Side-chain choices in a minibinder against a polyketide cyclase family protein

A phenylalanine projects from a helix of the target, an Actinomycetes protein of the polyketide cyclase / dehydrase and lipid transport family. Around it lie other nonpolar side chains, with lysines and arginines farther out. The binder is a 72-residue miniprotein that meets this surface with two helices. All structures and outcomes described here are computed predictions, and none has been tested by experiment.

Target sequence: MGEFEVVRHTVISAQPEQVHALIADLRRWREWSPWEDLDPALRREYSGPESGPGARYSWQGNRKAGAGTMEIVTDTGREVGVRLEFRKPMRATNDVTFTLAPVGTTSTEVAWRMRGERTGLGAVFAAVIPMDRLIGKDFEKGLARLRVAAESGA

Starting binder sequence: GLTPDQVQEVTDVILFLKDVVPDNQQKVRAIKARGGDSRDDKAEIASAERLIRALKAVIRALTAFLIYELNQ

Co-folded model of the target and the binder:
């Protein structure tokens, strides 16, 4: 069983609504995503609603950027669920969740969680690749950038 | 034995990991070049160096795995 989970969190000095707007609109991920700088020639396609459930994004880039799709599948305003499907470098489906919890009256705790199950060859990759360190480092970078973006708009 | 598609997938993953290693090495060098003495800088260097070592080990393991499977 090749199950994994990566979680990182941070506290942002902004209201949950301000943070939510940056996550629930896939076009706004370019303002903070740790993966936006990987391929300057990245091909991007957006479809569906501008934000919230059904909003969809696909990308195709160089070897580091890979290729895949994201779709927002749930959005309560305090939780945003994203189906993340990679086609390159390997085929993989991941369940991504952002949770936004108020901290006092001025701040928000954001948790960025990715969970996946792998079988066959994917289970081998999950067993040997240090997913928490590799992906978690990206999550830390993205959350730091999200914090800057959200706090700049506050 | 691996199918041709599976061989390609393992190869693609190895090459992807090989591209990630130098990016992290450059990050360490850049931090050190600007002094790199704060507690946060030292922690960032240590974290990146741990990841570099882990990725190199995985690259070797996956490469050995691929060679073994191709010889079956």
């Amino acid at each position: 069983m090749g199950e994994f989970e990566v979680v990182r969190h941070t506290v942002i000095s902004a209201q949950p609504e301000q943070v939510h707007a940056l996550i629930a609109d896939l076009r706004r991920w370019r303002e903070w995503s740790p993966w936006e700088d990987l391929d300057p020639a990245l091909r991007r396609e957006y479809s569906g609603p501008e934000s919230g459930p059904g909003a969809r994004y696909s990308w195709q880039g160089n070897r580091k950027a890979g290729a895949g799709t994201m779709e927002i599948v749930t959005d309560t305003g305090r939780e945003v669920g994203v189906r993340l499907e990679f086609r390159k470098p390997m085929r993989a489906t991941n369940d991504v969740t952002f949770t936004l919890a108020p901290v006092g009256t001025t701040s928000t705790e954001v948790a960025w969680r990715m969970r996946g199950e792998r079988t066959g060859l994917g289970a081998v990759f999950a067993a040997v690749i240090p997913m928490d360190r590799l992906i978690g480092k990206d999550f830390e970078k993205g959350l730091a950038r999200l914090r800057v973006a959200a706090e700049s708009g506050a | 034995g691996l199918t041709p598609d599976q061989v390609q997938e393992v190869t693609d993953v190895i090459l992807f990991l090989k591209d990630v290693v130098p990016d992290n090495q450059q990050k360490v060098r850049a931090i050190k070049a600007r002094g790199g003495d704060s507690r946060d800088d030292k922690a960032e260097i240590a974290s990146a160096e741990r990841l570099i070592r882990a990725l190199k080990a995985v690259i070797r393991a996956l490469t050995a795995f691929l060679i073994y499977e191709l010889n079956q």

Each variant is made from the best design so far and ranked against it. The first changes E to K at position 44, on the binder's second helix, where the glutamate has no steady contact with the target. The variant is predicted to associate about as readily as the starting design and is not kept. The lysine finds no lasting partner either, which probably explains why reversing the charge matters so little.

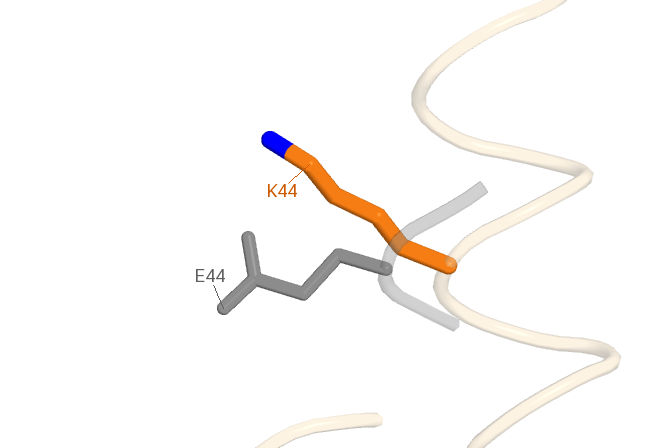
E to K at position 44, with the old side chain gray and the new one orange; target residues, blue in close-ups, are too distant to appear here. Each close-up shows one of several predicted models, with close polar atoms joined by dashes; the text goes by what most predictions agree on, which may be fewer bonds.

On the first helix, E to Y at position 9 replaces a glutamate that rests against target M90 and F125 and hydrogen bonds to the backbone of target R91. In the prediction, this mutant looks like a large step backward. It cannot be placed reliably on the target, so its contacts are unknown. A plausible inference is that the bulky ring cannot reproduce the glutamate's fit against the backbone.

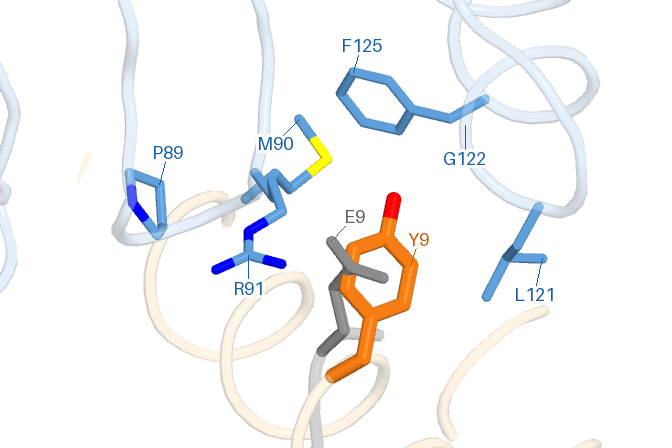
E to Y at position 9, with target P89, M90, R91, L121 and F125.

The mutation V to R at position 13 alters a valine nestled among target P89, M90 and F125. Binding is expected to be far looser than for the starting design. No dependable bound arrangement emerges, but a long, charged side chain is probably ill suited to these nonpolar surroundings.

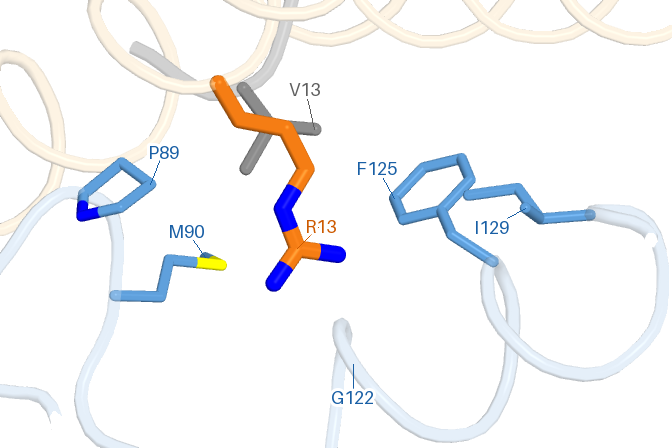
V to R at position 13, with target P89, M90, F125 and I129.

Changing F to R at position 16 removes a ring that lies against target R63, K64 and P89. This variant is predicted to associate much less readily, and its position on the target is uncertain. The likely cost is twofold: a broad packing surface is lost, and a positive charge arrives beside basic target residues.

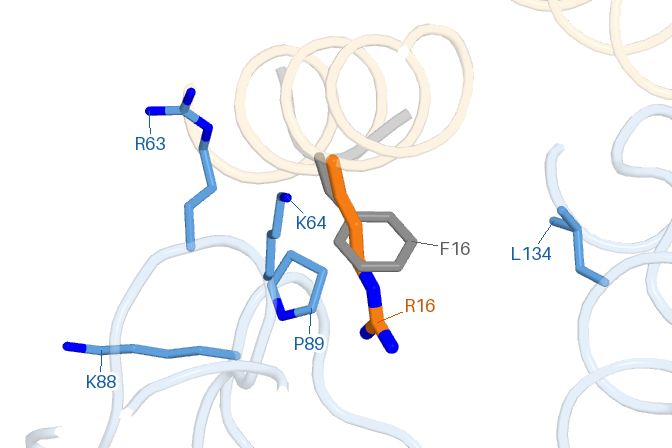
F to R at position 16, with target R63, K64, K88, P89 and L134.

The mutation V to N at position 10 replaces a valine in contact with target L121 and F125. The modelled mutant looks like a major setback, and the starting design remains the best so far. There is no trustworthy complex to inspect, although an amide would presumably give up water here without gaining hydrogen bonds in return.

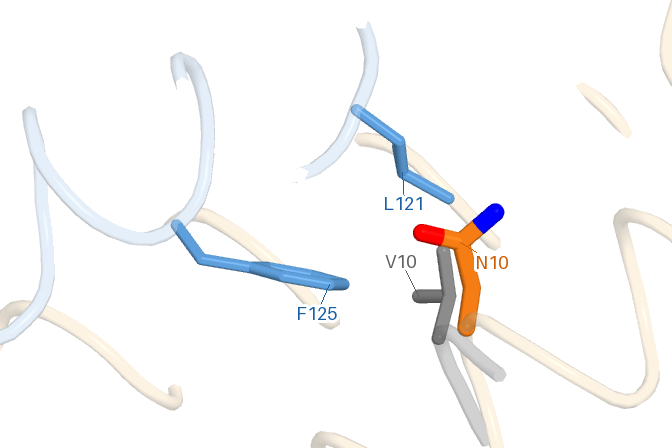
V to N at position 10, laid onto the earlier design's pose, with target L121 and F125.

On the second helix, A to D at position 48 changes an alanine that only grazes target K137. Predicted binding is tighter, and the mutation is carried forward. The aspartate forms a salt bridge with K137, while binder D23 gains packing against target K64. A polar group probably suits the lysine's neighborhood better than a methyl does, though this comparison cannot separate polarity from charge.

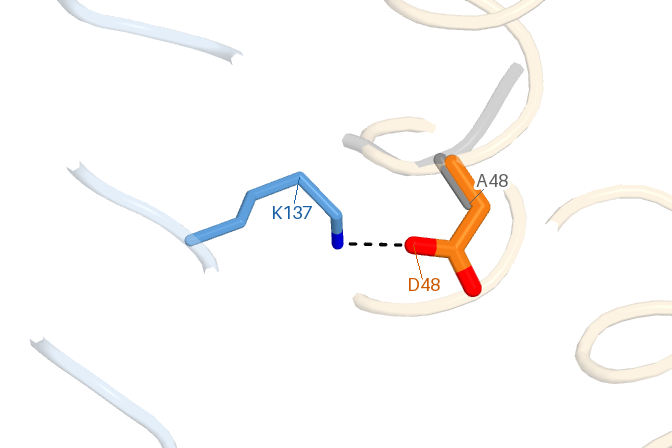
A to D at position 48, with target K137.

The mutation D to E at position 48 lengthens the side chain that now pairs with target K137. The variant is predicted to associate about as readily as the best design so far, so aspartate stays. Glutamate keeps the salt bridge and also packs along the lysine, but packing is lost between binder D23 and target K64 and between binder L51 and target L134. These changes may roughly cancel.

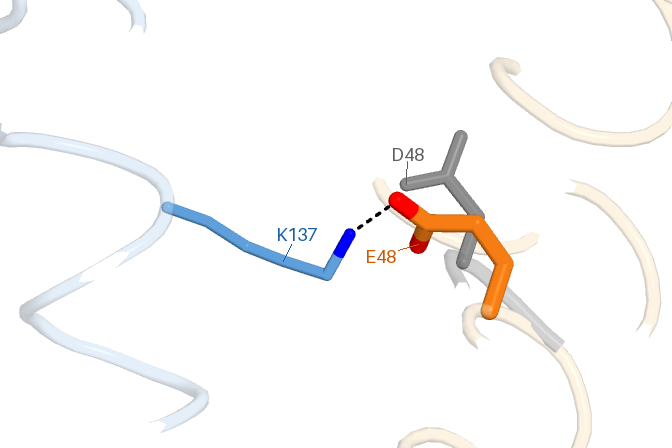
D to E at position 48, with target K137.

With D48 in place, E to Y at position 9 is tried again, removing the glutamate that touches target M90 and F125 and bonds to the R91 backbone. The mutant looks far worse in the prediction and is set aside. The tyrosine touches only M90, and the binder shifts, so that its Q6 loses target L121 and its V10 loses both L121 and F125. New contacts join binder L17, E44 and S47 to target F125, K137 and R133, respectively, but apparently do not compensate. The glutamate seems to help hold the first helix in register.

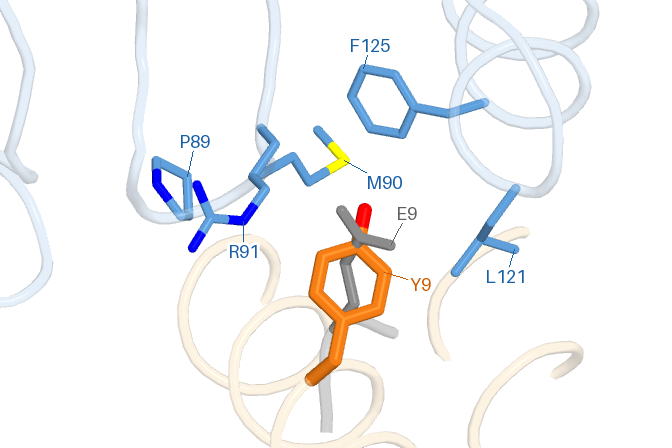
E to Y at position 9 in the D48 design, with target P89, M90, R91, L121 and F125.

The mutation A to E at position 54 replaces an alanine that scarcely reaches target P130 and R133. Binding is computed to be tighter, and this variant becomes the best design so far. The glutamate lies against P130 and forms a salt bridge with R133, and binder S47 gains a hydrogen bond to target K137. Both parts of the side chain probably help, its methylene groups covering the proline and its carboxylate meeting the arginine.

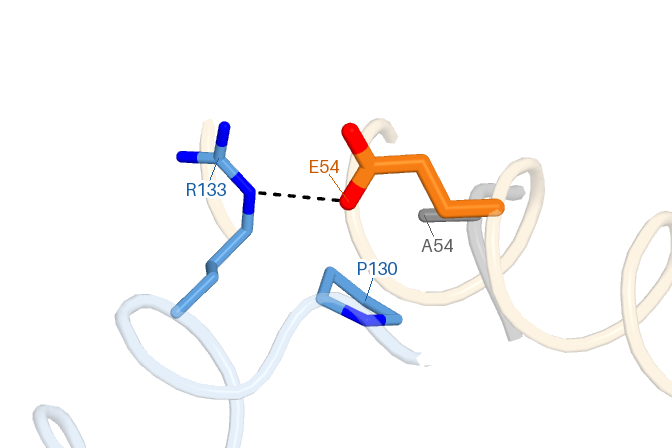
A to E at position 54, with target P130 and R133.

Changing F to K at position 16 substitutes a flexible chain for the ring that contacts target R63, K64 and P89. The variant is predicted to associate less readily and is dropped. Lysine still touches P89 and hydrogen bonds to the K64 backbone, but no longer meets R63. Nearby, binder E9 loses target F125 and its bond to R91, and binder V13 loses target M90. As with arginine, a positive chain seems a poor substitute for the ring, which may also steady its neighbors.

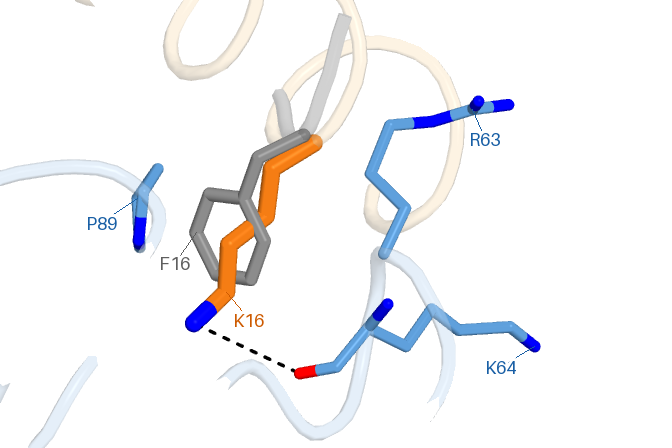
F to K at position 16, with target R63, K64 and P89.

The mutation D to A at position 19 trims an aspartate that forms a salt bridge with target R63 and leans on K64. In the model, the mutant looks like neither a gain nor a loss, and D19 is retained. Alanine preserves the K64 contact without the salt bridge. That pairing may be worth little, as is common where water competes for charged groups.

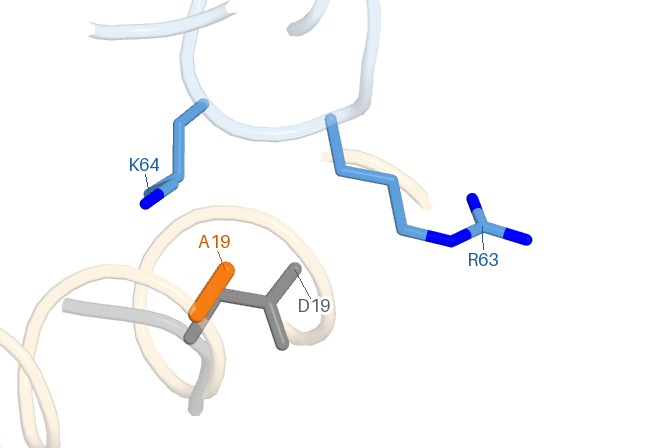
D to A at position 19, with target R63 and K64.

The mutation V to A at position 58 shortens a side chain that sits against target V128 and I129. Binding is expected to be tighter, and the alanine joins D48 and E54 in the best design so far. It touches the same residues as the valine, while binder A61 gains target V128, binder F65 gains target V124, and binder E9 gains target L121. The smaller side chain probably lets the helices settle closer to the target.

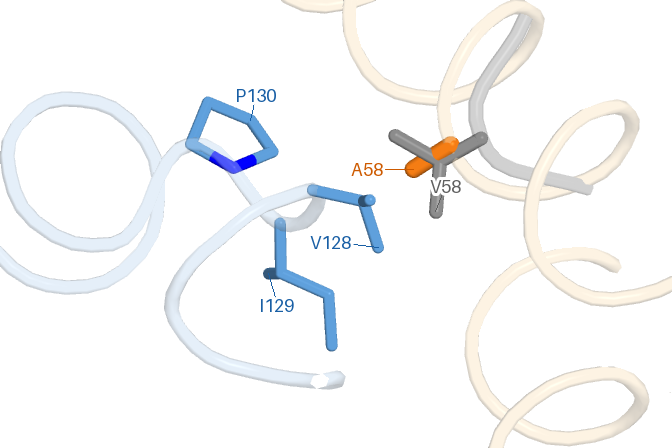
V to A at position 58, with target V128, I129 and P130.

Changing F to Y at position 16 adds a hydroxyl to the ring lying against target R63, K64 and P89. The variant is predicted to associate about as readily as the best design so far, which keeps phenylalanine. Tyrosine makes the same contacts. Set beside the arginine and lysine results, this suggests that the aromatic ring is the useful feature.

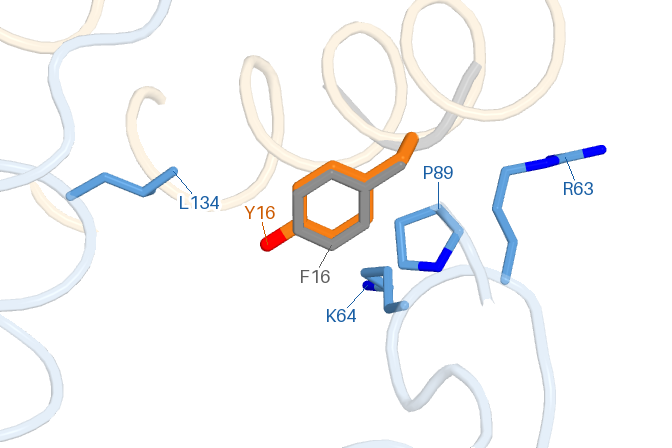
F to Y at position 16, with target R63, K64, P89 and L134.

The mutation R to E at position 50 replaces an arginine that touches target R133 despite their like charges. The modelled mutant looks like an even trade and is not adopted. Glutamate also touches R133 but forms no salt bridge. The contacts do not explain why removing the apparent repulsion brings no benefit.

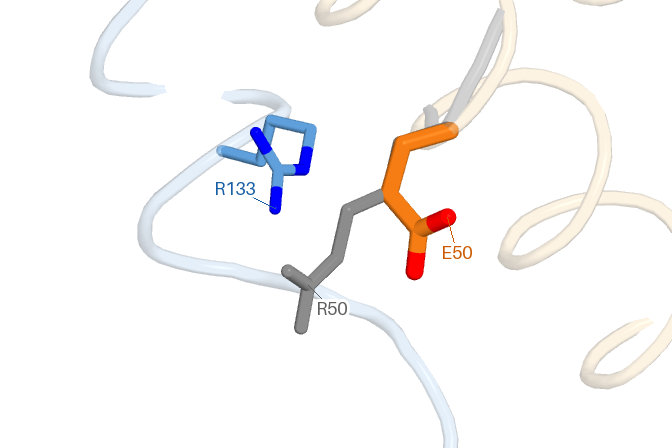
R to E at position 50, with target R133.

The mutation D to N at position 48 neutralizes the aspartate paired with target K137. Predicted binding is essentially indistinguishable from that of the best design so far, and aspartate stays. Asparagine only brushes the lysine, so the salt bridge appears dispensable in this background. Aspartate, glutamate and asparagine all serve, which points to polarity more than charge, though the contacts do not fully explain the earlier gain over alanine.

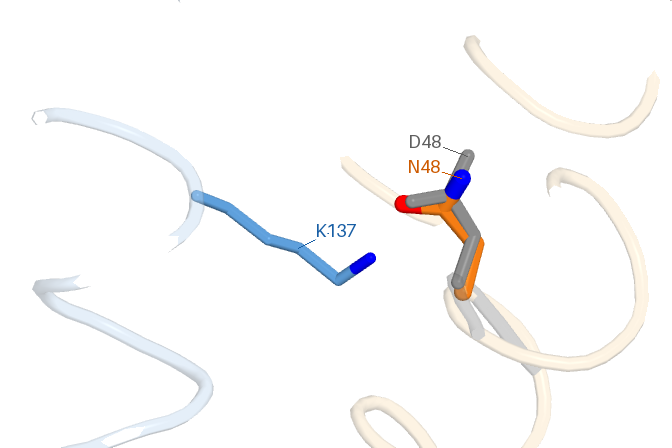
D to N at position 48, with target K137.

Changing L to M at position 51 alters a leucine set against target R133, L134 and K137. The variant is predicted to associate about as readily as its parent, and leucine is kept. Methionine reaches the same residues, suggesting that either nonpolar chain can fill this space.

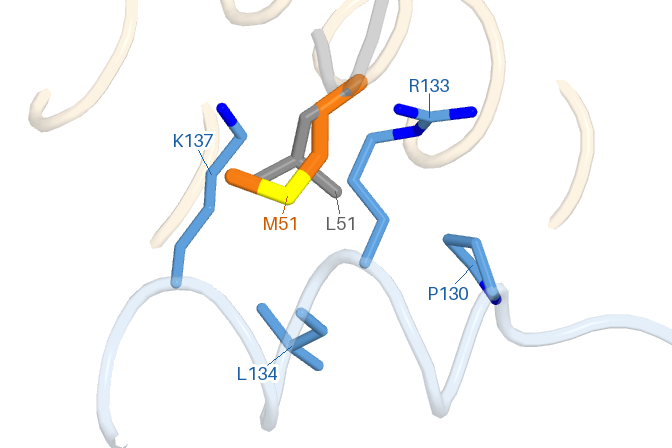
L to M at position 51, with target P130, R133, L134 and K137.

The best design overall combines A to D at position 48, A to E at position 54 and V to A at position 58. It ranks far above the starting design, and its interface is predicted with confidence.

Final binder sequence: GLTPDQVQEVTDVILFLKDVVPDNQQKVRAIKARGGDSRDDKAEIASDERLIRELKAAIRALTAFLIYELNQ

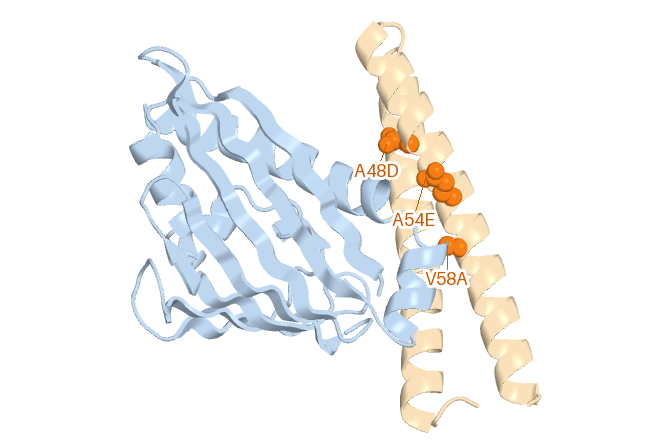
The whole final complex, with the target pale blue, the binder pale orange and the side chains that differ from the start as orange spheres.

Against this target, the predictions favor a first helix with glutamate at position 9 to reach the backbone of target R91, and compact nonpolar residues at positions 10 and 13 against target F125. They also favor an aromatic ring, phenylalanine or tyrosine, at position 16 beside target R63, K64 and P89. They disfavor tyrosine at position 9, asparagine at 10, arginine at 13 and a positive side chain at 16.

On the second helix, the predictions favor glutamate at position 54 beside target P130 and R133, a small alanine at 58 against target V128 and I129, a polar residue at 48 near target K137, and leucine or methionine at 51. Binder L62 and F65 extend the nonpolar contact, though neither is varied here. Charge at binder positions 19, 44 and 50 makes little predicted difference, so the target appears to reward a close nonpolar fit and well-placed polar groups more than negative charge in general.